# Designing an antibody against a HARE-type domain, swap by swap

The target is a bacterial HTH HARE-type domain-containing protein.

Target sequence: MPDNIRDELLDILEAVSEAQLRTIRKLRTPQTRQSSEGERSSERMSQIDMVHNILESARQPLHIADILQLVSKKFGVDLDRESVVSALAKRVARKDRFVRTGPNTFALLSER

Starting antibody Fv, numbered sequentially along each chain: VH: QITLKESGPTLVKPTQTLTLTCTVSGFSLTDYAVHWIRQPPGKALEWLGVIYWNDDKVYNAAFMSRLTITKDNSKNQVVLTMNNMDPVDTATYYCAREKEKISGLAYWGQGTLVTVSS VL: DIQMTQSPSSLSASVGDRVTITCKASQDIDNDLAWYQQKPGKAPKLLIYDASNRYTGVPDRFSGSGYGTDFTFTISSLQPEDIATYFCQQDKTEHATFGQGTKLEIK

Modelled complex:
């Protein structure tokens, strides 16, 4: 019985922390045309370009679930998992910027 | 020079099994996937399947039950096997390869016409 | 499967004309589209990749545009050697699918 109260408190704390973090980020980031231009740029980006951007920033392999979460967070779009995995598989197969490092786990192709 | 060339029988009887060989040059089958595409006379191109460098295969669902693609990396050969041929399978058969990092099939064999008739 | 629908199915035009062919995908394929030229008795030849980029050696009169589901292929000034059938191909998924083709004739 105490566990449901603990979970509720943790959920509340998480939500508060996320809101505070968003507020801090707004205060650090000046309002510029760069934000609008970046958002307009993302409206023209393909799904695979968004994934490339996420993996480029992460500099490490990511599971597809983490990729989709980060795309949603950064670009505001919810991509279909199976569609993205199919597109990644095709790019991996033709050596186009991506590698598979494990089950549903992808990274950028190293020039090594 | 990257080349692909299809070879095999040009006449097959109904119900027989077709075996076509794609012989490649200028690249390694351990590095690139090879596709099979066919074109019935006067009709659209029809993708049959692909074999990847790691031997993974993807087939067109319409042909899965009778289609097999295999390869021998050391012989530079990709082999298409299609069971239970029918006159509607009369077509020119092509093998093809993508160029690195771009979409589409940049390299094609000249094709081989296979006629299925009694 | 992603279906690709081309229009028109055939087209007749004069040398120097601007020719436009369209291709529509049954679902969003971003810019993962290729255009091919096929002359009688020959294998297809890649002209345009990623919807808008000319492949190596392709003359400037050939161009492509589009994103999502609607794509256009243009020959800016038709030449006698451009008699051929033209195909689009979606390249978003592993199961490649082709348009039914547009037969171009020159009068």
């Amino acid at each position: 019985m105490p566990d449901n109260i603990r979970d509720e408190l943790l959920d509340i704390l998480e939500a508060v922390s996320e809101a505070q973090l968003r507020t801090i980020r707004k205060l650090r980031t000046p309002q510029t045309r760069q934000s609008s231009e970046g958002e307009r740029s993302s409206e023209r980006m393909s799904q695979i370009d968004m994934v490339h951007n996420i993996l480029e920033s992460a500099r490490q392999p990511l599971h597809i679930a983490d990729i989709l979460q980060l795309v949603s967070k950064k670009f505001g779009v919810d991509l279909d998992r199976e569609s993205v995995v199919s597109a990644l598989a095709k790019r991996v197969a033709r050596k186009d910027r991506f590698v598979r490092t494990g089950p549903n786990t992808f990274a950028l192709l190293s020039e090594r | 020079q990257i080349t692909l060339k299809e070879s095999g029988p040009t006449l097959v009887k109904p119900t027989q099994t077709l075996t076509l060989t794609c012989t490649v040059s200028g690249f390694s089958l351990t590095d690139y996937a090879v596709h099979w595409i066919r074109q019935p006379p006067g009709k659209a191109l029809e993708w049959l399947g692909v074999i990847y460098w790691n031997d993974d295969k993807v087939y067109n669902a319409a042909f899965m039950s009778r289609l097999t693609i295999t390869k021998d990396n050391s012989k530079n050969q990709v082999v298409l096997t299609m069971n239970n041929m029918d006159p509607v399978d009369t077509a020119t058969y092509y093998c093809a390869r993508e160029k690195e990092k771009i979409s589409g099939l940049a390299y094609w064999g000249q094709g081989t016409l296979v006629t299925v008739s009694s | 499967d992603i279906q690709m629908t081309q229009s028109p199915s055939s087209l007749s035009a004069s040398v120097g004309d601007r020719v436009t062919i369209t291709c529509k995908a049954s679902q969003d394929i971003d810019n993962d589209l290729a255009w091919y030229q096929q002359k009688p008795g020959k294998a297809p030849k890649l002209l345009i990749y990623d919807a808008s980029n000319r492949y190596t050696g392709v003359p400037d009169r050939f161009s492509g545009s589009g994103y999502g589901t609607d794509f256009t292929f243009t020959i800016s000034s038709l030449q006698p050697e451009d008699i051929a059938t033209y195909f689009c191909q979606q390249d978003k998924t592993e199961h490649a699918t082709f348009g039914q083709g547009t037969k171009l004739e020159i009068k």

Every structure and binding outcome here is a computational prediction, and none comes from an assay.

## Step 1: Heavy 98 and light 92

Q: The starting design has no reliable pose from which to read contacts. What is the expected affinity change for E to N at heavy position 98 with K to W at light position 92?

A: A large increase, and both swaps are kept. Heavy N98 rests against target R94. Light W92 nestles against target Q47, I48 and A87, and hydrogen-bonds to S83 and, through its own backbone, K90. Trading a positive charge for a broad ring plausibly suits this basic surface, though the swaps share the credit.

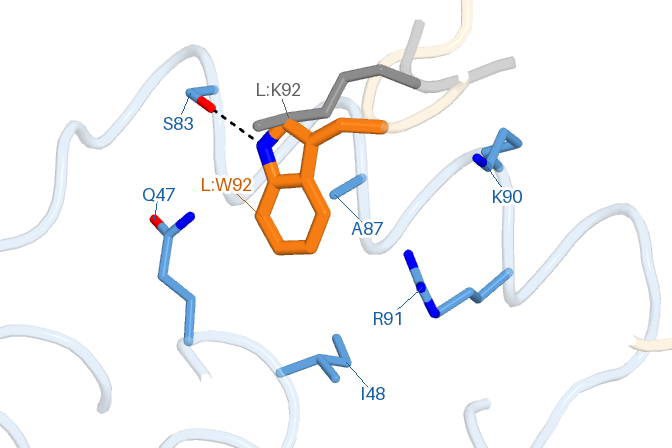
K to W at light position 92, with the old side chain gray, the new one orange, and target Q47, I48, S83, A87, K90 and R91 blue. Dashes in these pictures mark polar contacts in a single prediction; the text follows the consensus of the predictions, so the two can differ.

## Step 2: Heavy 52 and 53, light 28 and 32

Q: Heavy Y52 touches target A93, and heavy W53 touches A93 and K95. Light D28 hydrogen-bonds to target Q47, and light D32 forms a salt bridge with R91. Take Y to I at heavy 52, W to K at heavy 53, D to T at light 28 and D to K at light 32: do they affect binding at all?

A: Yes, they greatly weaken predicted binding and are dropped. The pose shifts, and the first three new residues only graze the target. Light K32 sits near target R91, probably turning attraction into repulsion.

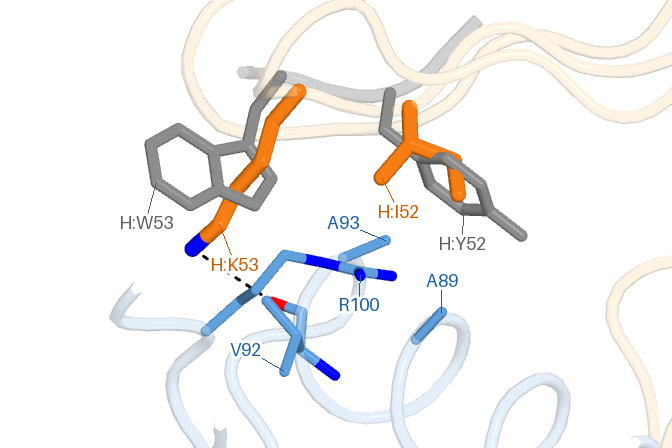
W to K at heavy 53 and Y to I at heavy 52, with the old binder overlaid on the new pose, near target A89, V92, A93 and R100.

## Step 3: Light 30 and 92

Q: Light D30 touches target S46 and hydrogen-bonds to Q47 and I48, while light W92 spans Q47, I48, S83 and A87. Does the antibody bind better with D to G at light 30 and W to G at light 92?

A: No, it is predicted to bind far worse, and no dependable pose emerges. Glycine has no side chain, so both positions likely lose their grip.

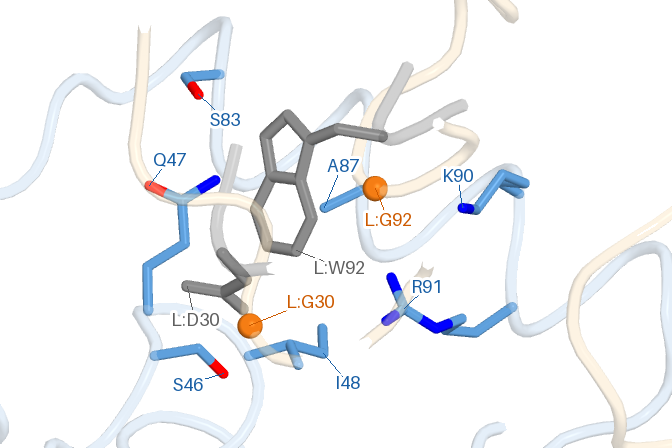
W to G at light 92 and D to G at light 30, near target S46, Q47, I48, S83 and A87.

## Step 4: Heavy 105

Q: Heavy L105, in CDR-H3, makes no lasting contact with the target. Is L to F at this position a gain or a loss for binding?

A: A predicted gain, and it joins the best design so far. Heavy F105 does not engage the target either. Elsewhere, light T93 now meets target S83, and light W92 loses its backbone bond to K90. The larger ring may adjust the antibody's internal packing, but the contacts offer no clear explanation.

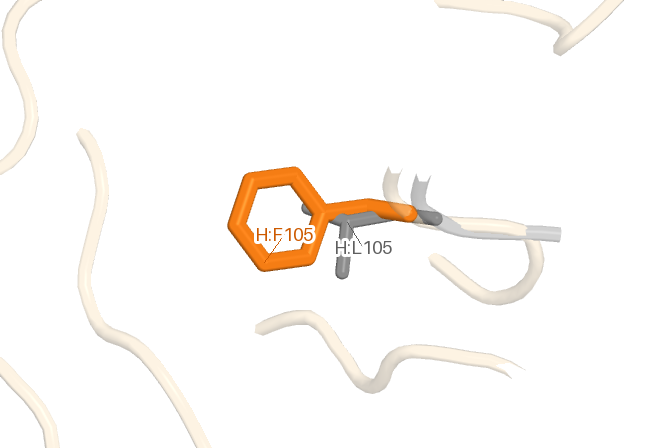
L to F at heavy 105, with no target residue near enough to draw.

## Step 5: Heavy 33 and 101, light 52 and 93

Q: The swaps are A to G at heavy 33, K to S at heavy 101, S to T at light 52 and T to S at light 93. Only light T93 has steady contacts, with target S83 and S86. How does this set alter the interaction?

A: The modelled interaction is enhanced, and all four carry forward. Heavy S101 brushes target D96, light S93 brushes S86 and K90, and the other two stay clear. Target K90 switches its salt bridge from light D91 to light D32, and light W92 loses touch with target V84. Shedding a positive charge may help, but no swap is tested alone.

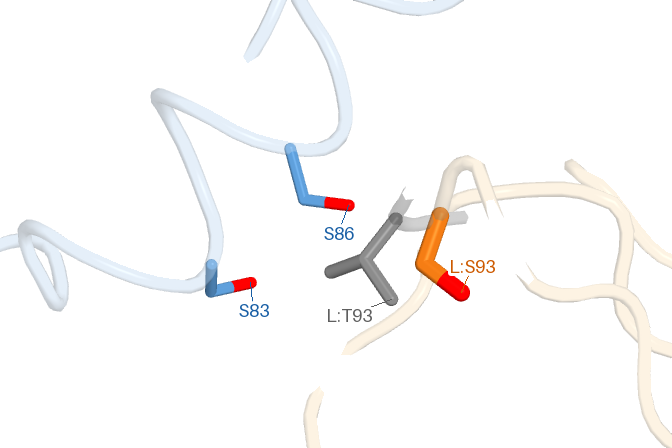
T to S at light 93, beside target S83 and S86.

## Step 6: Heavy 35, 53 and 101, light 91

Q: Heavy H35 and S101 skim target R94 and D96, respectively. Heavy W53 holds target A93 and K95, and light D91 forms a salt bridge with R94. What affinity change is expected from H to W at heavy 35, W to Q at heavy 53, S to N at heavy 101 and D to W at light 91?

A: A large decrease, with no trustworthy pose, so the set is discarded. Losing the salt bridge, removing the heavy 53 ring and crowding in new tryptophans could each contribute.

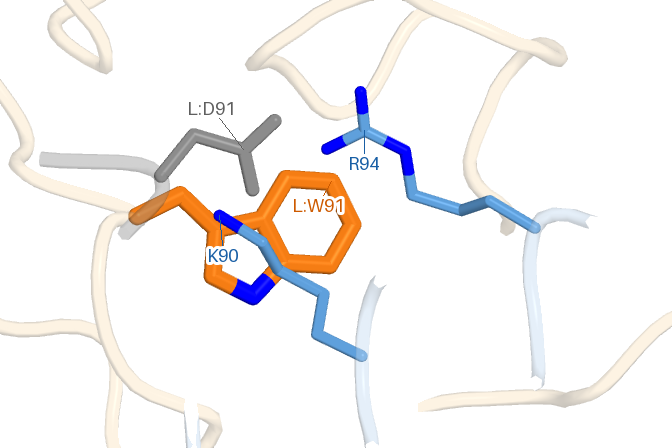
D to W at light 91, beside target K90 and R94.

## Step 7: Light 92

Q: Light W92 now lies against target Q47 and A87 and hydrogen-bonds to the side chain and backbone of S83. Does W to Y at this position do anything to binding?

A: Yes, it sharply weakens predicted binding, so tryptophan stays. Tyrosine touches the same patch and bonds to target Q47 and K90, but no longer to S83. Light D30 also loses its bond to target I48, and light D32 its bridge to K90. An aromatic ring alone seems insufficient: tryptophan's shape and ring NH probably both matter.

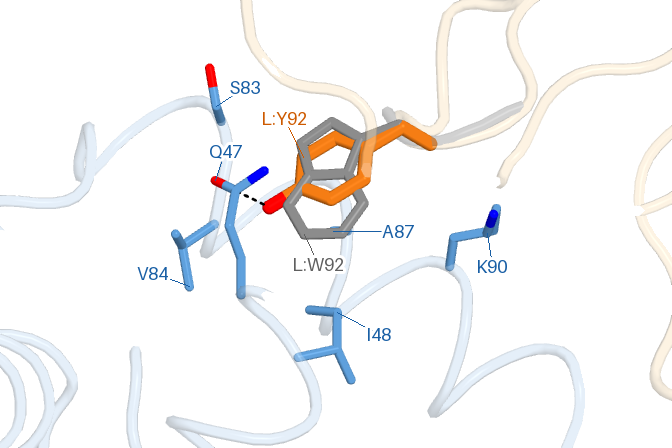
W to Y at light 92, with the old binder overlaid on the new pose, near target Q47, I48, S83, A87 and K90.

## Step 8: Light 29 and 92

Q: Light I29 grazes target Q47, while light W92 bonds to S83. With I to V at light 29 and W to F at light 92, is binding tighter or looser than in the best design so far?

A: Much looser, by prediction. Light V29 still grazes target Q47, and light F92 covers Q47, I48, S83 and A87 without hydrogen bonds. The pose moves, light D30 loses its bond to target I48, and target K90 trades light D32 for light D91. Phenylalanine's lack of a side-chain donor is a likely cause.

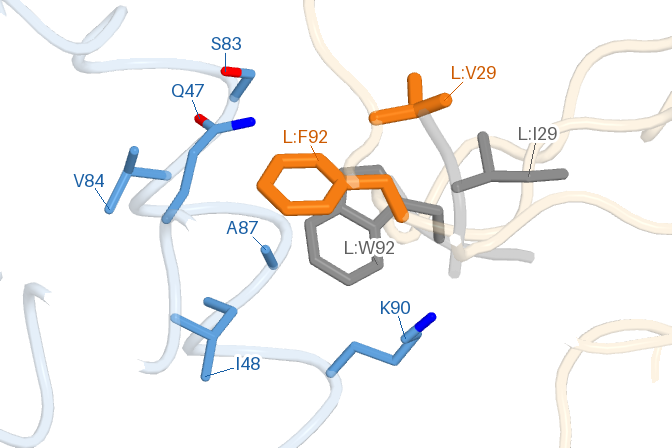
W to F at light 92 and I to V at light 29, near target Q47, I48, S83 and A87.

## Step 9: Light 94

Q: Light E94 leans on target A89 and K90, and its backbone hydrogen-bonds to S86. Does the antibody bind better with E to L here?

A: No, computed binding is worse, and glutamate stays. Leucine makes the same contacts, so they do not explain the loss. Perhaps the negative charge helps near this basic helix even without a salt bridge.

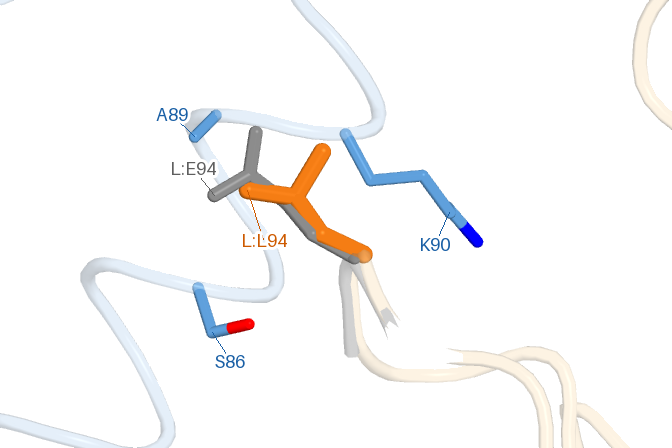
E to L at light 94, beside target S86, A89 and K90.

## Step 10: Heavy 52

Q: Heavy Y52 sits against target A93. Would you call Y to Q at this position a gain or a loss?

A: A gain, according to the prediction, and it is carried forward. Glutamine keeps the contact with target A93 while the pose shifts. A slimmer, more flexible side chain may let the antibody settle better, though no new contact accounts for it.

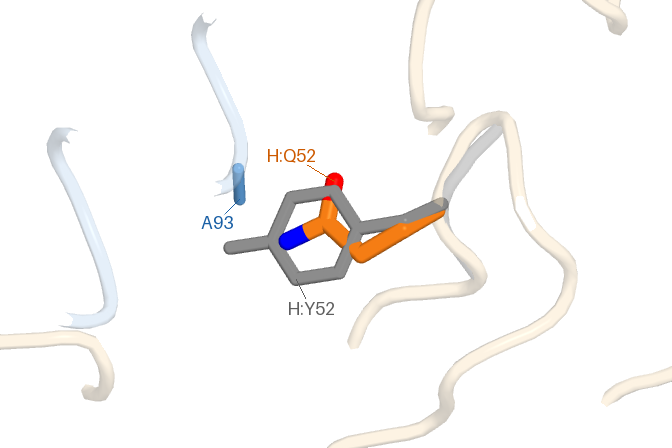
Y to Q at heavy 52, with the old binder overlaid on the new pose, beside target A93.

## Step 11: Light 30 and 92

Q: Light D30 hydrogen-bonds to target Q47 and I48, and light W92 to S83. How do D to N at light 30 and W to H at light 92 alter the interaction?

A: The predicted interaction is greatly diminished, leaving no credible pose. Asparagine lacks aspartate's charge, and histidine offers a ring NH but much less surface than tryptophan. Either could be responsible, and neither is kept.

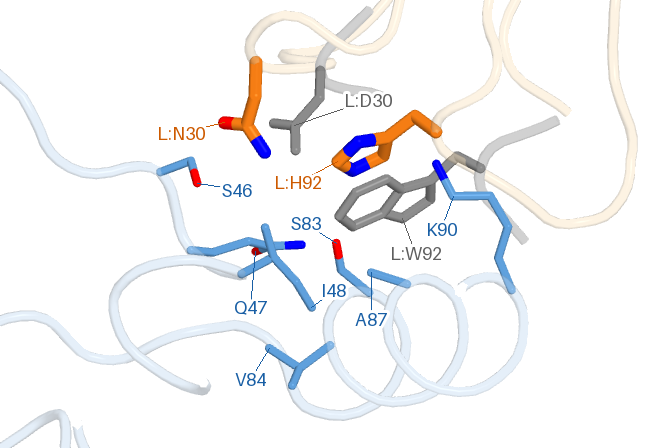
W to H at light 92 and D to N at light 30, near target S46, Q47, I48, S83 and A87.

## Step 12: Heavy 100 and light 91

Q: Heavy E100 just reaches target R94, which forms a salt bridge with light D91. What is the expected affinity change for E to D at heavy 100 with D to N at light 91?

A: A large decrease. The pose shifts, heavy D100 falls out of contact, and light N91 hydrogen-bonds to target K90 but has no bridge to R94. Heavy N98 also lets go of target R94, and light D32 loses its bridge to K90. The missing charge at light 91 is the likelier culprit, though it is not isolated.

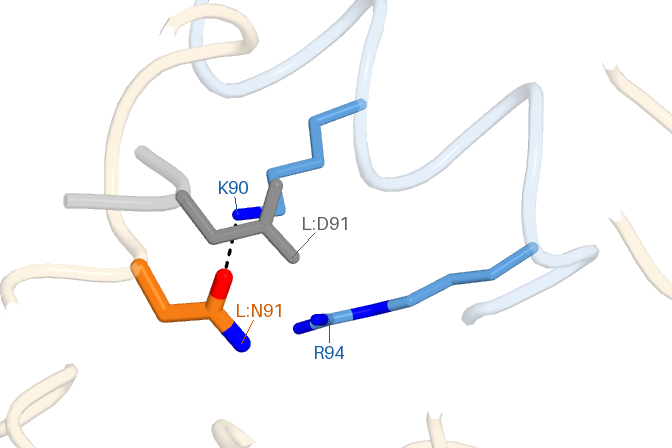
D to N at light 91, beside target K90 and R94.

## Step 13: Heavy 32 and 100, light 31 and 93

Q: Heavy Y32 and light N31 have no stable contacts, heavy E100 skims target R94, and light S93 skims S86 and K90. Is binding tighter or looser with Y to H at heavy 32, E to R at heavy 100, N to G at light 31 and S to R at light 93?

A: Looser in the prediction, despite new contacts. Heavy H32 and R100 engage target E8, heavy D31 pairs with K95, and heavy S101 bonds to D11. Light R93 meets target S86, while light G31 stays clear. However, heavy R100 lies near the positive target K95, and light D28 and D30 lose bonds to target Q47 and I48. Those costs may outweigh the additions.

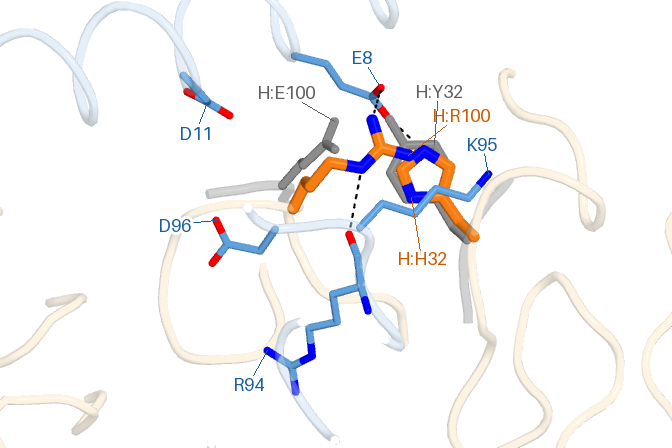
E to R at heavy 100 and Y to H at heavy 32, near target E8, D11, R94 and K95.

## Step 14: Heavy 101

Q: Heavy S101 lightly touches target D96. Does the antibody bind better with S to R here?

A: No, predicted binding is about the same, and serine stays. Arginine forms a salt bridge with target D96 but also approaches R97, so attraction and repulsion may cancel.

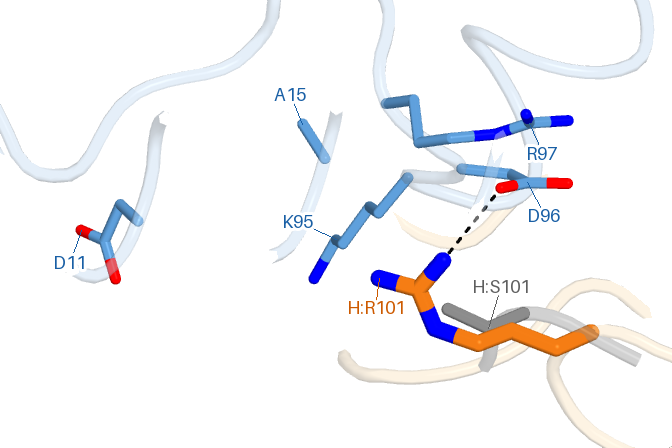
S to R at heavy 101, near target D11, K95, D96 and R97.

## Step 15: Heavy 107

Q: Heavy Y107 has no persistent contact with the target. Is Y to L at this position a gain or a loss?

A: Seemingly a wash in the computed result, so it is not kept. The pose shifts, but leucine also stays off the target, which may be why it matters little.

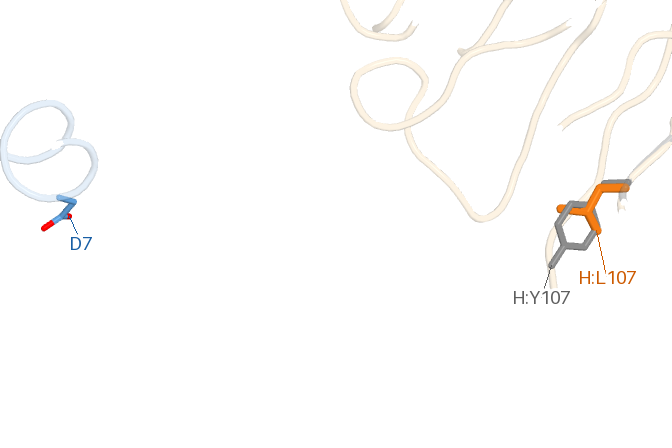
Y to L at heavy 107, with target D7.

## What this target wants

The overall best is the design from step 10, predicted to bind far better than the start. It carries heavy G33, Q52, N98, S101 and F105, plus light T52, W92 and S93.

Final design: VH: QITLKESGPTLVKPTQTLTLTCTVSGFSLTDYGVHWIRQPPGKALEWLGVIQWNDDKVYNAAFMSRLTITKDNSKNQVVLTMNNMDPVDTATYYCARNKESISGFAYWGQGTLVTVSS VL: DIQMTQSPSSLSASVGDRVTITCKASQDIDNDLAWYQQKPGKAPKLLIYDATNRYTGVPDRFSGSGYGTDFTFTISSLQPEDIATYFCQQDWSEHATFGQGTKLEIK

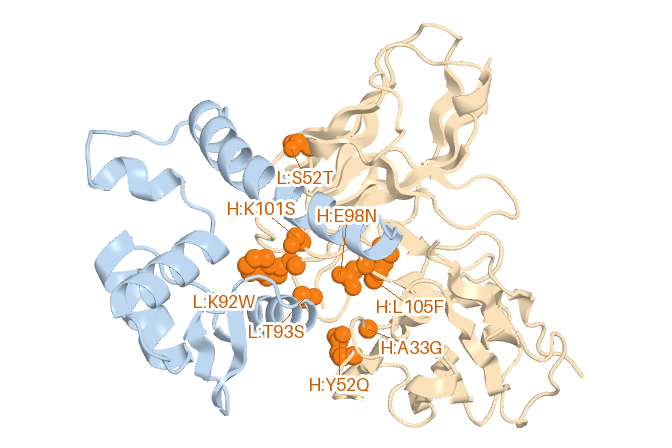
The final complex, with the target pale blue, the antibody pale orange and side chains that differ from the start as orange spheres.

The predictions favor an interface led by the light chain, with tryptophan at light 92 lying against target Q47 and A87 and hydrogen-bonding to S83. Around it they favor acidic residues: light D32 and D91 pair with target K90, R91 and R94, light E94 lies alongside K90, and light D28 and D30 hydrogen-bond around target Q47. Light Q27 and Y67 add contacts with target S83 and S46.

On the heavy chain, W53 and N98 cover target A93 to K95. The predictions prefer glutamine to tyrosine at heavy 52, and phenylalanine to leucine at heavy 105, away from direct contact.

They argue against smaller rings at light 92 and against neutralizing or reversing those light-chain acids, although only light E94 is tested alone among the acids. New salt bridges at the edge bring no predicted benefit when they also place like charges together or disturb the central hydrogen bonds.